Biochemist: Here is the chemical problem. The target is an acyl carrier protein from Streptomyces sp. ET3-23, and the site mixes greasy helix residues with acidic ones. A binder has to cover the first without stranding the second. The starting binder is a nanobody. Everything said here about structure and binding is computed, not measured at a bench.
The target sequence: MTGKHQVAQTIHEILTGPLDIAPECIRPETRLPDLGLDSLAYVELAVLISSAFGVEIDDEELRDVSVEQLTELVEQRRATA
The starting nanobody: QVQLQQSGGGLVQAGGSLRLSCAASGRTSDIKYVGWFRQAPGKEREFVGGIYLTINITTYADSVRGRFTISRDDAKATVYLQMNSLKPEDTAVYYCATRARGGSGPLRLNPDIWGQGTQVTVSS

A model of the two together, with the target as the first chain:
Amino acid sequence: MTGKHQVAQTIHEILTGPLDIAPECIRPETRLPDLGLDSLAYVELAVLISSAFGVEIDDEELRDVSVEQLTELVEQRRATA
Amino acid sequence: QVQLQQSGGGLVQAGGSLRLSCAASGRTSDIKYVGWFRQAPGKEREFVGGIYLTINITTYADSVRGRFTISRDDAKATVYLQMNSLKPEDTAVYYCATRARGGSGPLRLNPDIWGQGTQVTVSS
């Protein structure tokens, strides 16, 4: 429970810092495709999330999820890692 | 109004080590990322590794993972690339780079300030 807020905050920091996405464009229900990421940006996002959380997530897994769903995916992968 | 000054480099035998330095000057508090890139003769410049300073994450190209390590000294506004177990294939001009001129897009993919480059030569 307490870890979910830290995961969400770190994902937000990755999107707004390294990926340079305006914070006002991001809500829990926002789908990643709606943020205008190109294929290289999806690869970069996957690398950063995998590194930040010590999990394996690839760019193909990111193309159909919302920010909230991404948080849940990361939590699932950390629990089984 | 950020400048990057590189130092280090040189000639080393295979299996040896070198440390490269990338010292920032100017408005260094605006630097959120430093990346290392290299370009061998006749090849495209390639990503080597980088550090996202605000979230303290380092990433590396597969070809150097486990051999190269990026570290930082915030008091000196300097980022280091420690290169161990060097191979002849690591021979290249190495560049550090950052995004500090108000560009857009992912920081690693869109650097706009570059260091001057330093030659690393690894003899077999």
């Amino acid at each position: 429970m307490t870890g979910k807020h830290q995961v969400a905050q770190t994902i937000h920091e990755i999107l707004t810092g390294p990926l340079d996405i305006a914070p006002e464009c991001i809500r829990p229900e926002t789908r990643l495709p709606d943020l205008g990421l190109d294929s290289l940006a999806y690869v970069e996002l996957a690398v950063l999330i995998s590194s930040a959380f010590g999990v394996e997530i690839d760019d193909e897994e990111l193309r159909d999820v919302s920010v909230e769903q991404l948080t849940e995916l990361v939590e699932q992968r950390r629990a089984t890692a | 109004q950020v400048q990057l000054q590189q130092s280090g480099g040189g000639l080393v035998q295979a299996g040896g080590s070198l440390r490269l330095s990338c010292a920032a000057s100017g408005r260094t508090s605006d630097i959120k990322y430093v990346g290392w890139f290299r370009q061998a003769p006749g090849k495209e410049r390639e990503f080597v590794g980088g550090i996202y300073l605000t979230i303290n994450i380092t990433t590396y190209a597969d070809s150097v993972r486990g051999r190269f390590t990026i570290s930082r000294d915030d008091a000196k506004a300097t980022v280091y690339l420690q290169m161990n177990s060097l191979k002849p294939e690591d021979t290249a001009v190495y560049y550090c780079a950052t995004r500090a001129r108000g560009g857009s897009g992912p920081l690693r993919l869109n650097p706009d300030i570059w260091g001057q480059g330093t030659q690393v030569t690894v003899s077999s």
Both chains are numbered sequentially. Which residues meet at the start?

Structural biologist: On the target, Pro18, Leu40, Val47 and Leu48 offer hydrophobic surface, while Asp20 and Glu44 carry negative charge. The binder reaches them mainly through CDR2 and CDR3. Its Tyr52 packs on Pro18 and Leu48 and hydrogen-bonds to Glu44, Arg99 forms a salt bridge with Asp20, and Arg108 forms one with Glu44. This design is the first parent.

Biochemist: Take p.Arg108His, in CDR3. Is binding to the target diminished in this mutant?

Structural biologist: Yes, the prediction is a large drop, so the parent stays. Arg108 packs on target Glu44 and pairs with its charge. His108 has no reliably modelled position. Histidine is often uncharged near neutral pH, so it is probably a weaker partner for an acid.

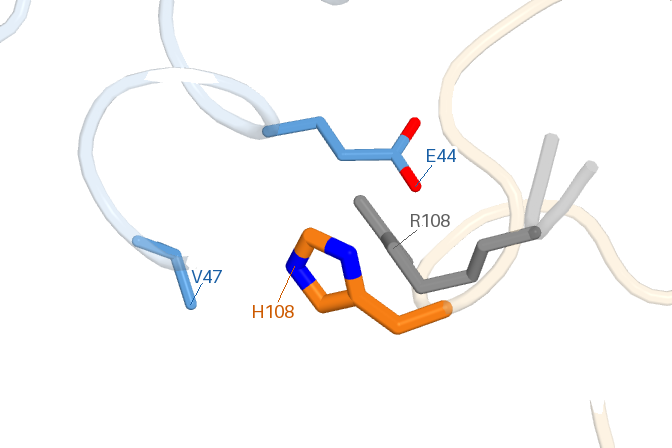
p.Arg108His, with the old side chain in gray, the new one in orange and target residues Glu44 and Val47 in blue. Each close-up shows one of several predicted models, with close polar atoms joined by dashes; the text counts only contacts that most of the models share.

Biochemist: Now p.Tyr52Met, in CDR2. Enhancing, neutral or detrimental?

Structural biologist: Detrimental, and by a wide margin in the predictions; the parent is unchanged. Tyr52 both packs on target Pro18 and Leu48 and hydrogen-bonds to Glu44. Methionine is greasy but has no hydroxyl, so it likely cannot replace the polar half of that job. Where Met52 would settle is unclear.

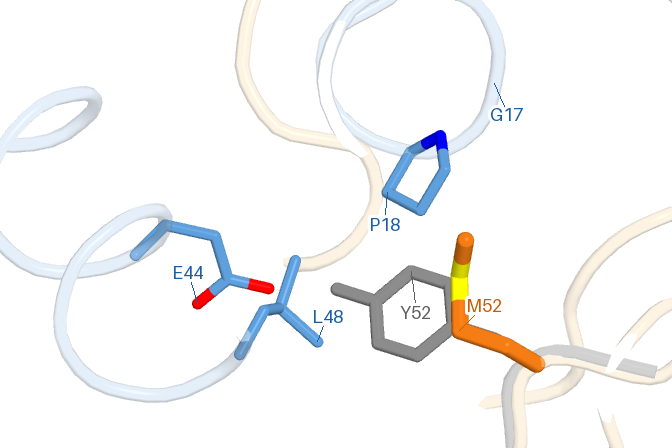
p.Tyr52Met, the mutant laid onto the earlier design's pose, near target residues Gly17, Pro18, Glu44 and Leu48.

Biochemist: Back to position 108, with p.Arg108Leu. If I can only afford mutants that improve binding, does it qualify?

Structural biologist: It doesn't; predicted binding goes down, plainly though not drastically. The parent keeps Arg108 and its salt bridge to target Glu44. Leucine carries no charge, which probably costs that pairing, and the model does not place the new side chain dependably.

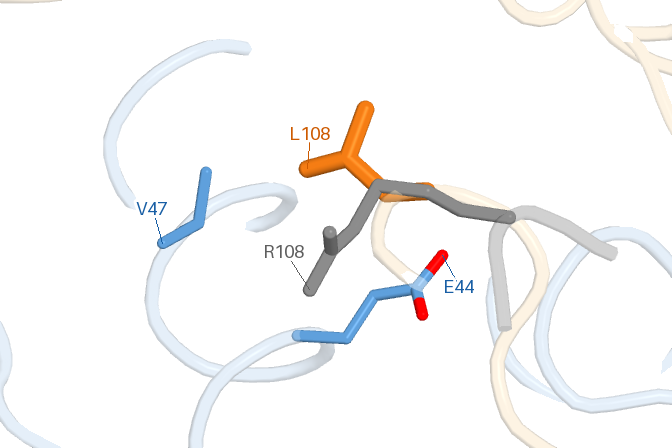
p.Arg108Leu beside target residues Glu44 and Val47.

Biochemist: Next is a double mutant in CDR3, p.Ser104Asp + p.Leu107Arg. Does it gain or lose affinity?

Structural biologist: It loses affinity, heavily, by prediction, and the parent stands. Ser104 sits at the edge of target Asp20, making little contact. Leu107 packs on Gly17 and Pro18, and its backbone hydrogen-bonds with Pro18. The mutant puts an acid near an acid and a charge where a greasy side chain sat; either could hurt. Neither new residue is placed with confidence, and the two effects can't be separated.

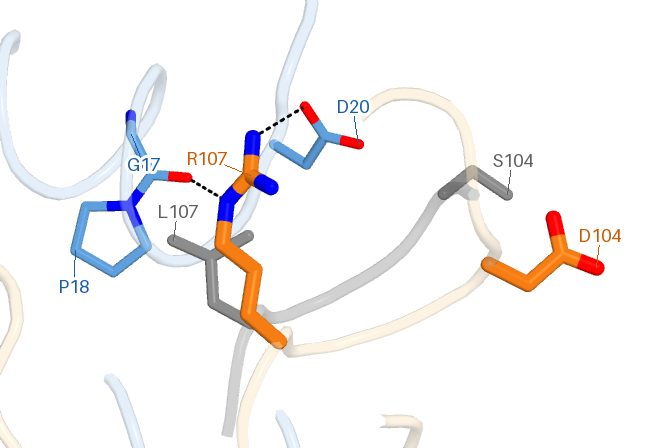
p.Ser104Asp + p.Leu107Arg near target residues Gly17, Pro18 and Asp20.

Biochemist: Consider p.Arg108Met + p.Leu109Phe, neighbours in CDR3. Is binding diminished?

Structural biologist: No, it is enhanced in the predictions, and this mutant becomes the parent. Met108 gives up the salt bridge but packs on target Glu44 and Val47, with a backbone hydrogen bond to Glu44. Leu109 touched only Leu40; Phe109 covers Leu40, Val43 and Glu44. Elsewhere, Ile55 and Ile57 gain contact with Ile14, while Arg99 loses its salt bridge to Asp20. Broader hydrophobic cover may outweigh the lost charge pairs, but the edits came together, so neither earns the credit alone.

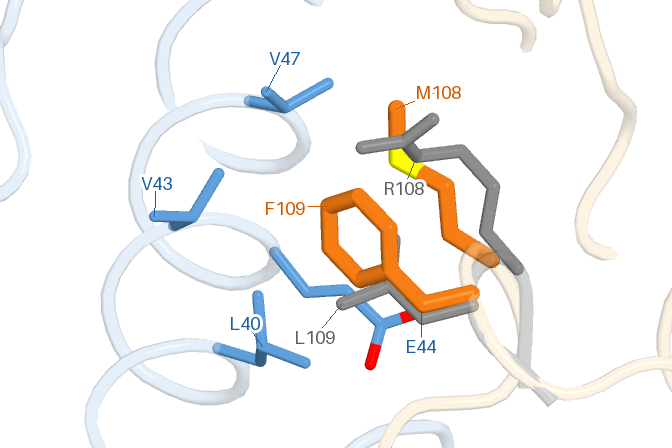
p.Arg108Met + p.Leu109Phe, the old binder laid onto the new pose, with target residues Leu40, Val43, Glu44 and Val47.

Biochemist: On that parent, try p.Thr58Trp in CDR2 + p.Leu107Ile in CDR3. How would you classify the effect?

Structural biologist: Detrimental, with a large predicted loss; the parent holds. Thr58 lies at the margin of target Ser51, and Trp58 gains a backbone hydrogen bond there. Ile107 keeps the backbone hydrogen bond to Glu44 that Leu107 makes in this parent. Yet Tyr52 loses its packing on Glu44, and Ile55 loses Ile14. The bulk of tryptophan may disturb its neighbours, though the pair leaves the culprit open.

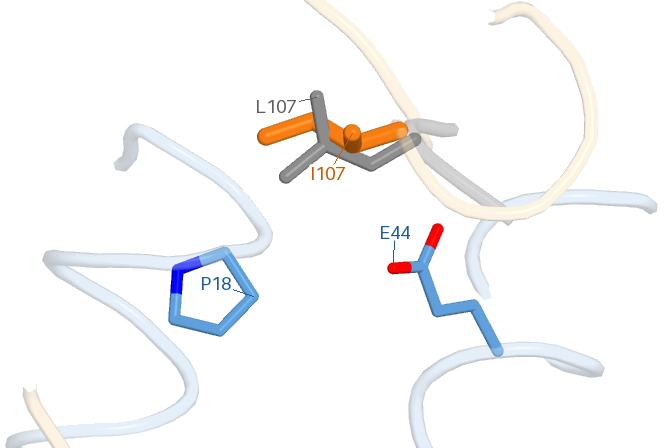
p.Leu107Ile near target residues Pro18 and Glu44.

Biochemist: What about p.Ile57Thr, also in CDR2? Does it qualify as an improvement?

Structural biologist: It doesn't; binding is predicted to fall sharply, and Ile57 remains in the parent. Ile57 packs on target Ile14, Leu48 and Ala52. Thr57 keeps Ala52 and picks up Ser51, but loses Ile14 and Leu48. A smaller, more polar side chain is likely a poor match for that greasy pocket.

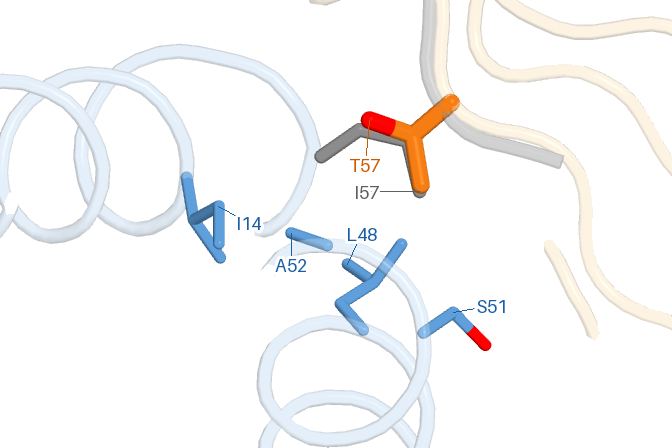
p.Ile57Thr among target residues Ile14, Leu48, Ser51 and Ala52.

Biochemist: Then p.Ile55Val in CDR2 + p.Met108Asn in CDR3. Gain or loss of affinity?

Structural biologist: A loss, and a large one by prediction, so neither edit is carried forward. Val55 keeps target Glu13 and Pro18 but drops Ile14. Asn108 still packs on Glu44, without Met108's backbone hydrogen bond or its contact with Val47. Polar asparagine probably suits Val47 less well than methionine, but this mutant alone can't apportion the damage.

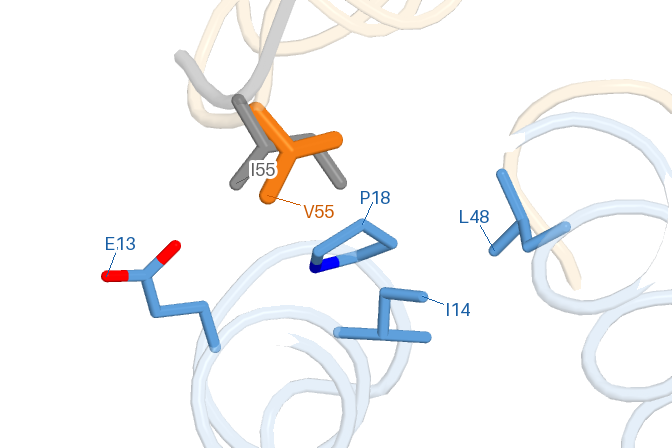
p.Ile55Val, from the double mutant, near target residues Glu13, Ile14, Pro18 and Leu48.

Biochemist: Now p.Phe109Met in CDR3. Is binding diminished here?

Structural biologist: Yes, greatly, according to the predictions; the parent keeps Phe109. The phenylalanine packs on target Leu40, Val43 and Glu44, whereas Met109 holds no lasting contact with the target. Methionine is hydrophobic too, so the flat aromatic ring seems to matter.

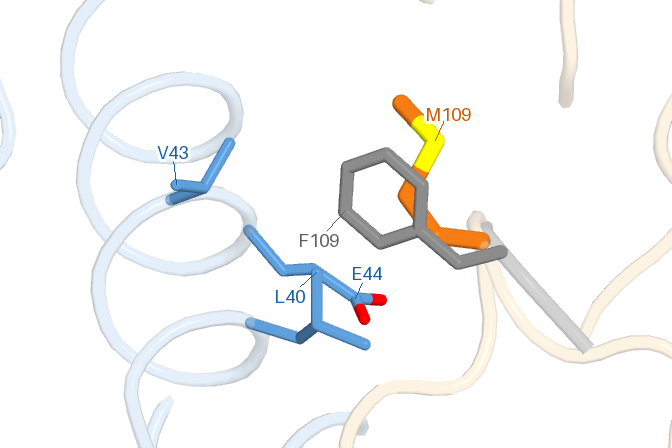
p.Phe109Met near target residues Leu40, Val43 and Glu44.

Biochemist: And p.Tyr52Ala: enhancing, neutral or detrimental?

Structural biologist: Detrimental, again with a large predicted loss, and the parent stays put. Tyr52 now packs on target Pro18, Glu44 and Leu48 and still hydrogen-bonds to Glu44. Alanine has neither ring nor hydroxyl, so it can probably do little of this. Its modelled position can't be trusted.

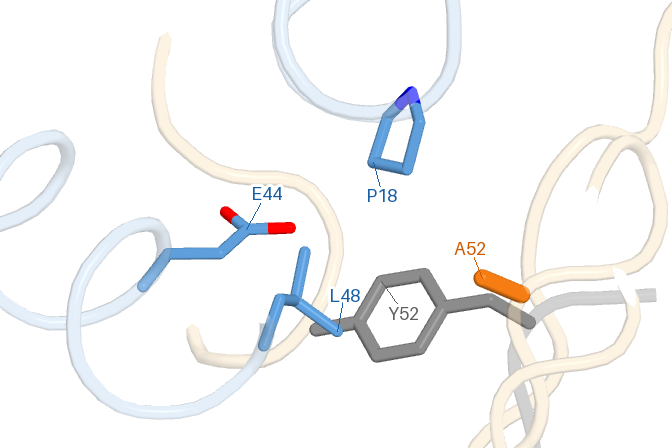
p.Tyr52Ala near target residues Pro18, Glu44 and Leu48.

Biochemist: Consider p.Thr59His in CDR2 + p.Leu107Thr in CDR3. Would this pair earn a place among improved mutants?

Structural biologist: It wouldn't; predicted binding drops a long way and the parent is retained. His59 still packs on target Val47, as Thr59 does. Thr107 keeps the backbone hydrogen bond to Glu44, adds a side-chain one and packs on Pro18. The only listed loss is Ile55's contact with Ile14. Those contacts don't account for so large a fall, and the two edits aren't separated.

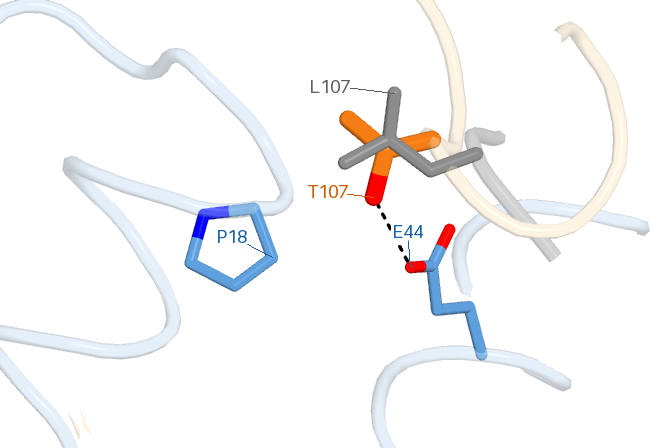
p.Leu107Thr near target residues Pro18 and Glu44.

Biochemist: For p.Phe109Val, does the mutant gain or lose affinity?

Structural biologist: It loses affinity, with another large predicted drop, so Phe109 stays in the parent. Valine is greasy but much smaller and not aromatic, and probably can't span target Leu40, Val43 and Glu44 as phenylalanine does. The model gives Val109 no dependable placement.

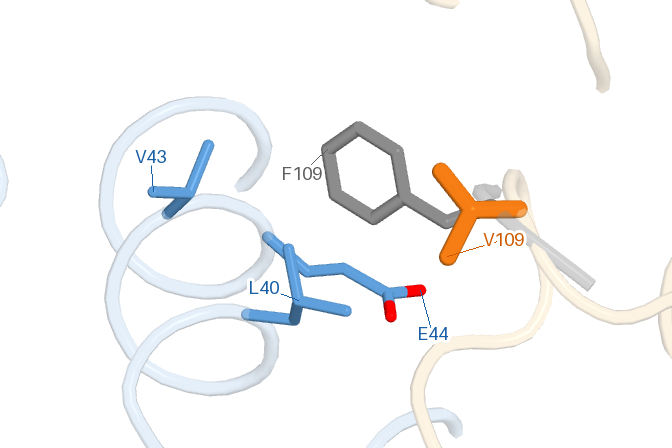
p.Phe109Val near target residues Leu40, Val43 and Glu44.

Biochemist: Next, p.Tyr52Asn + p.Phe109Tyr, one edit in each loop. Is binding diminished?

Structural biologist: Yes, strongly, in the predictions, and the parent is kept. Asn52 is polar but lacks the ring that packs on target Pro18 and Leu48. Tyr109 keeps a ring but adds a hydroxyl where Phe109 lies against Leu40 and Val43. The lost ring at 52 is a likely contributor; the share due to Tyr109 is unknown, and neither side chain is confidently placed.

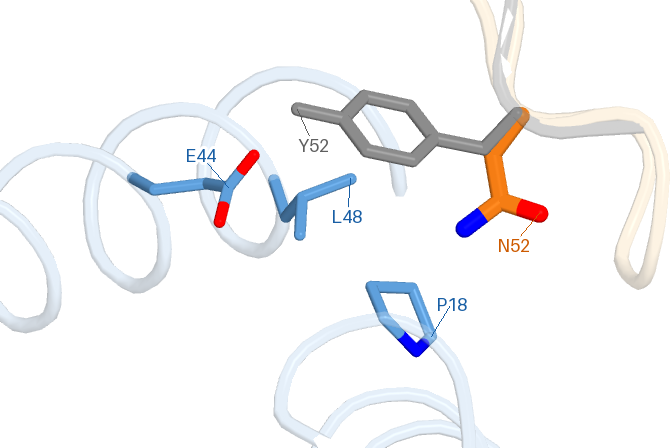
p.Tyr52Asn, the mutant laid onto the earlier design's pose, near target residues Pro18, Glu44 and Leu48.

Biochemist: How does p.Ile55Arg + p.Pro106Gly rate, again across CDR2 and CDR3?

Structural biologist: Detrimental, by a large predicted margin; the parent survives. Ile55 packs on target Glu13, Ile14 and Pro18, and Pro106 on Leu40, Ala41 and Glu44. Glycine has no side chain to pack with, and arginine swaps a greasy group for a charged one. Glu13 might have welcomed that charge, but no trustworthy pose shows it doing so. Blame can't be divided.

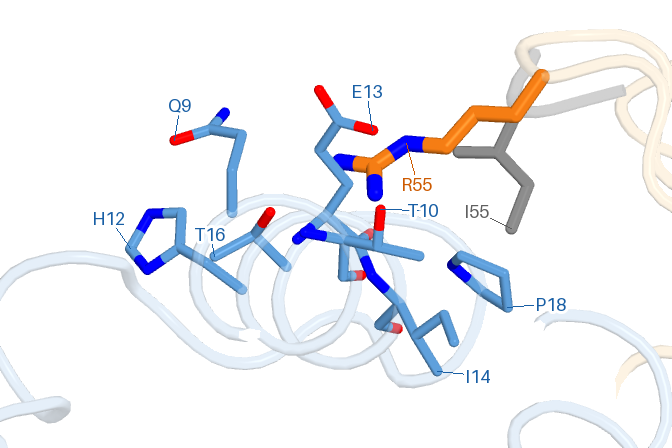
p.Ile55Arg, the mutant laid onto the earlier design's pose, near target residues Gln9, Thr10, His12, Glu13, Ile14, Thr16 and Pro18.

Biochemist: Take p.Ile55Val by itself. Does it qualify?

Structural biologist: It qualifies; predicted binding goes up, and Val55 enters the parent. Oddly, the contacts shrink: Val55 keeps target Glu13 and Pro18 but loses Ile14, and Phe109 loses Glu44. They don't explain the gain. The result does clarify the earlier pair with p.Met108Asn, made on the same parent: Asn108 is the likelier source of that loss.

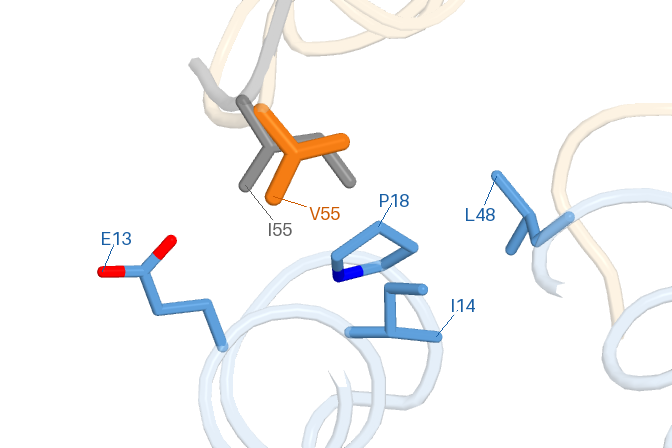
p.Ile55Val as a single edit, near target residues Glu13, Ile14, Pro18 and Leu48.

Biochemist: With Val55 in place, p.Thr54Ser in CDR2 + p.Ala100Ser in CDR3. Gain or loss?

Structural biologist: A gain in predicted affinity, so both edits join the parent. Ser54 only grazes target Gly17 and Pro18, much as Thr54 grazed Pro18, and residue 100 has no lasting target contact before or after. Phe109 regains its packing on Glu44, but how these edits would cause that is unclear, as is which one helps.

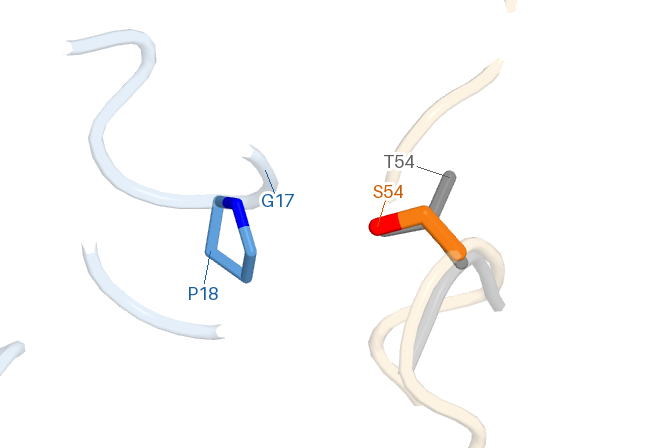
p.Thr54Ser near target residues Gly17 and Pro18.

Biochemist: So which design ends up best?

Structural biologist: That last mutant, carrying p.Thr54Ser + p.Ile55Val + p.Ala100Ser + p.Arg108Met + p.Leu109Phe. It is predicted to bind far better than the start, with a confidently modelled interface. Lys32, in CDR1, now forms a salt bridge with target Asp20.
The final nanobody: QVQLQQSGGGLVQAGGSLRLSCAASGRTSDIKYVGWFRQAPGKEREFVGGIYLSVNITTYADSVRGRFTISRDDAKATVYLQMNSLKPEDTAVYYCATRSRGGSGPLMFNPDIWGQGTQVTVSS

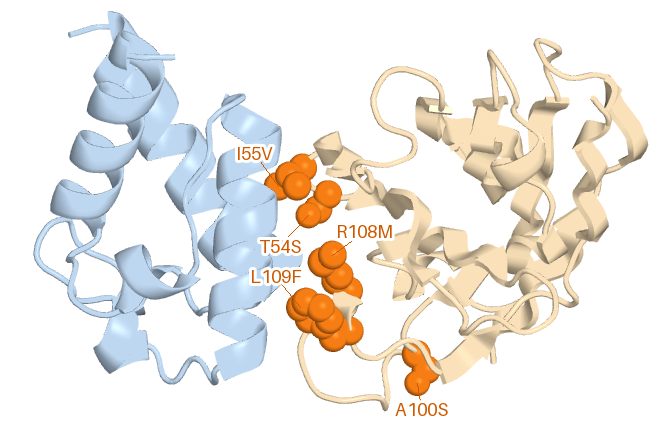
The whole final complex, with the target in pale blue, the binder in pale orange and the side chains that differ from the start as orange spheres.

Biochemist: What, then, does this target want from a binder?

Structural biologist: The predictions favor a greasy surface with a few well-placed polar contacts. At 52 they favor tyrosine, whose ring meets Pro18 and Leu48 while it hydrogen-bonds to Glu44; methionine and alanine each fail alone. At 109 they favor phenylalanine against Leu40 and Val43; methionine and valine fall short, and tyrosine was seen only in a losing pair. At 57, isoleucine suits Ile14, Leu48 and Ala52 better than threonine.

At 55, valine beats isoleucine, for reasons the contacts don't show. At 108, methionine works beside Phe109, and asparagine looks poor there; with Leu109 alongside, arginine beats histidine and leucine. Leu107 and Pro106 are best left alone, though every change to them came in a pair. For charge, Lys32 can answer Asp20. Avoid trimming or polarizing the greasy contacts, and be wary of adding an acid near Asp20. Nor is counting contacts enough: one losing mutant gained a hydrogen bond, and one winner lost packing.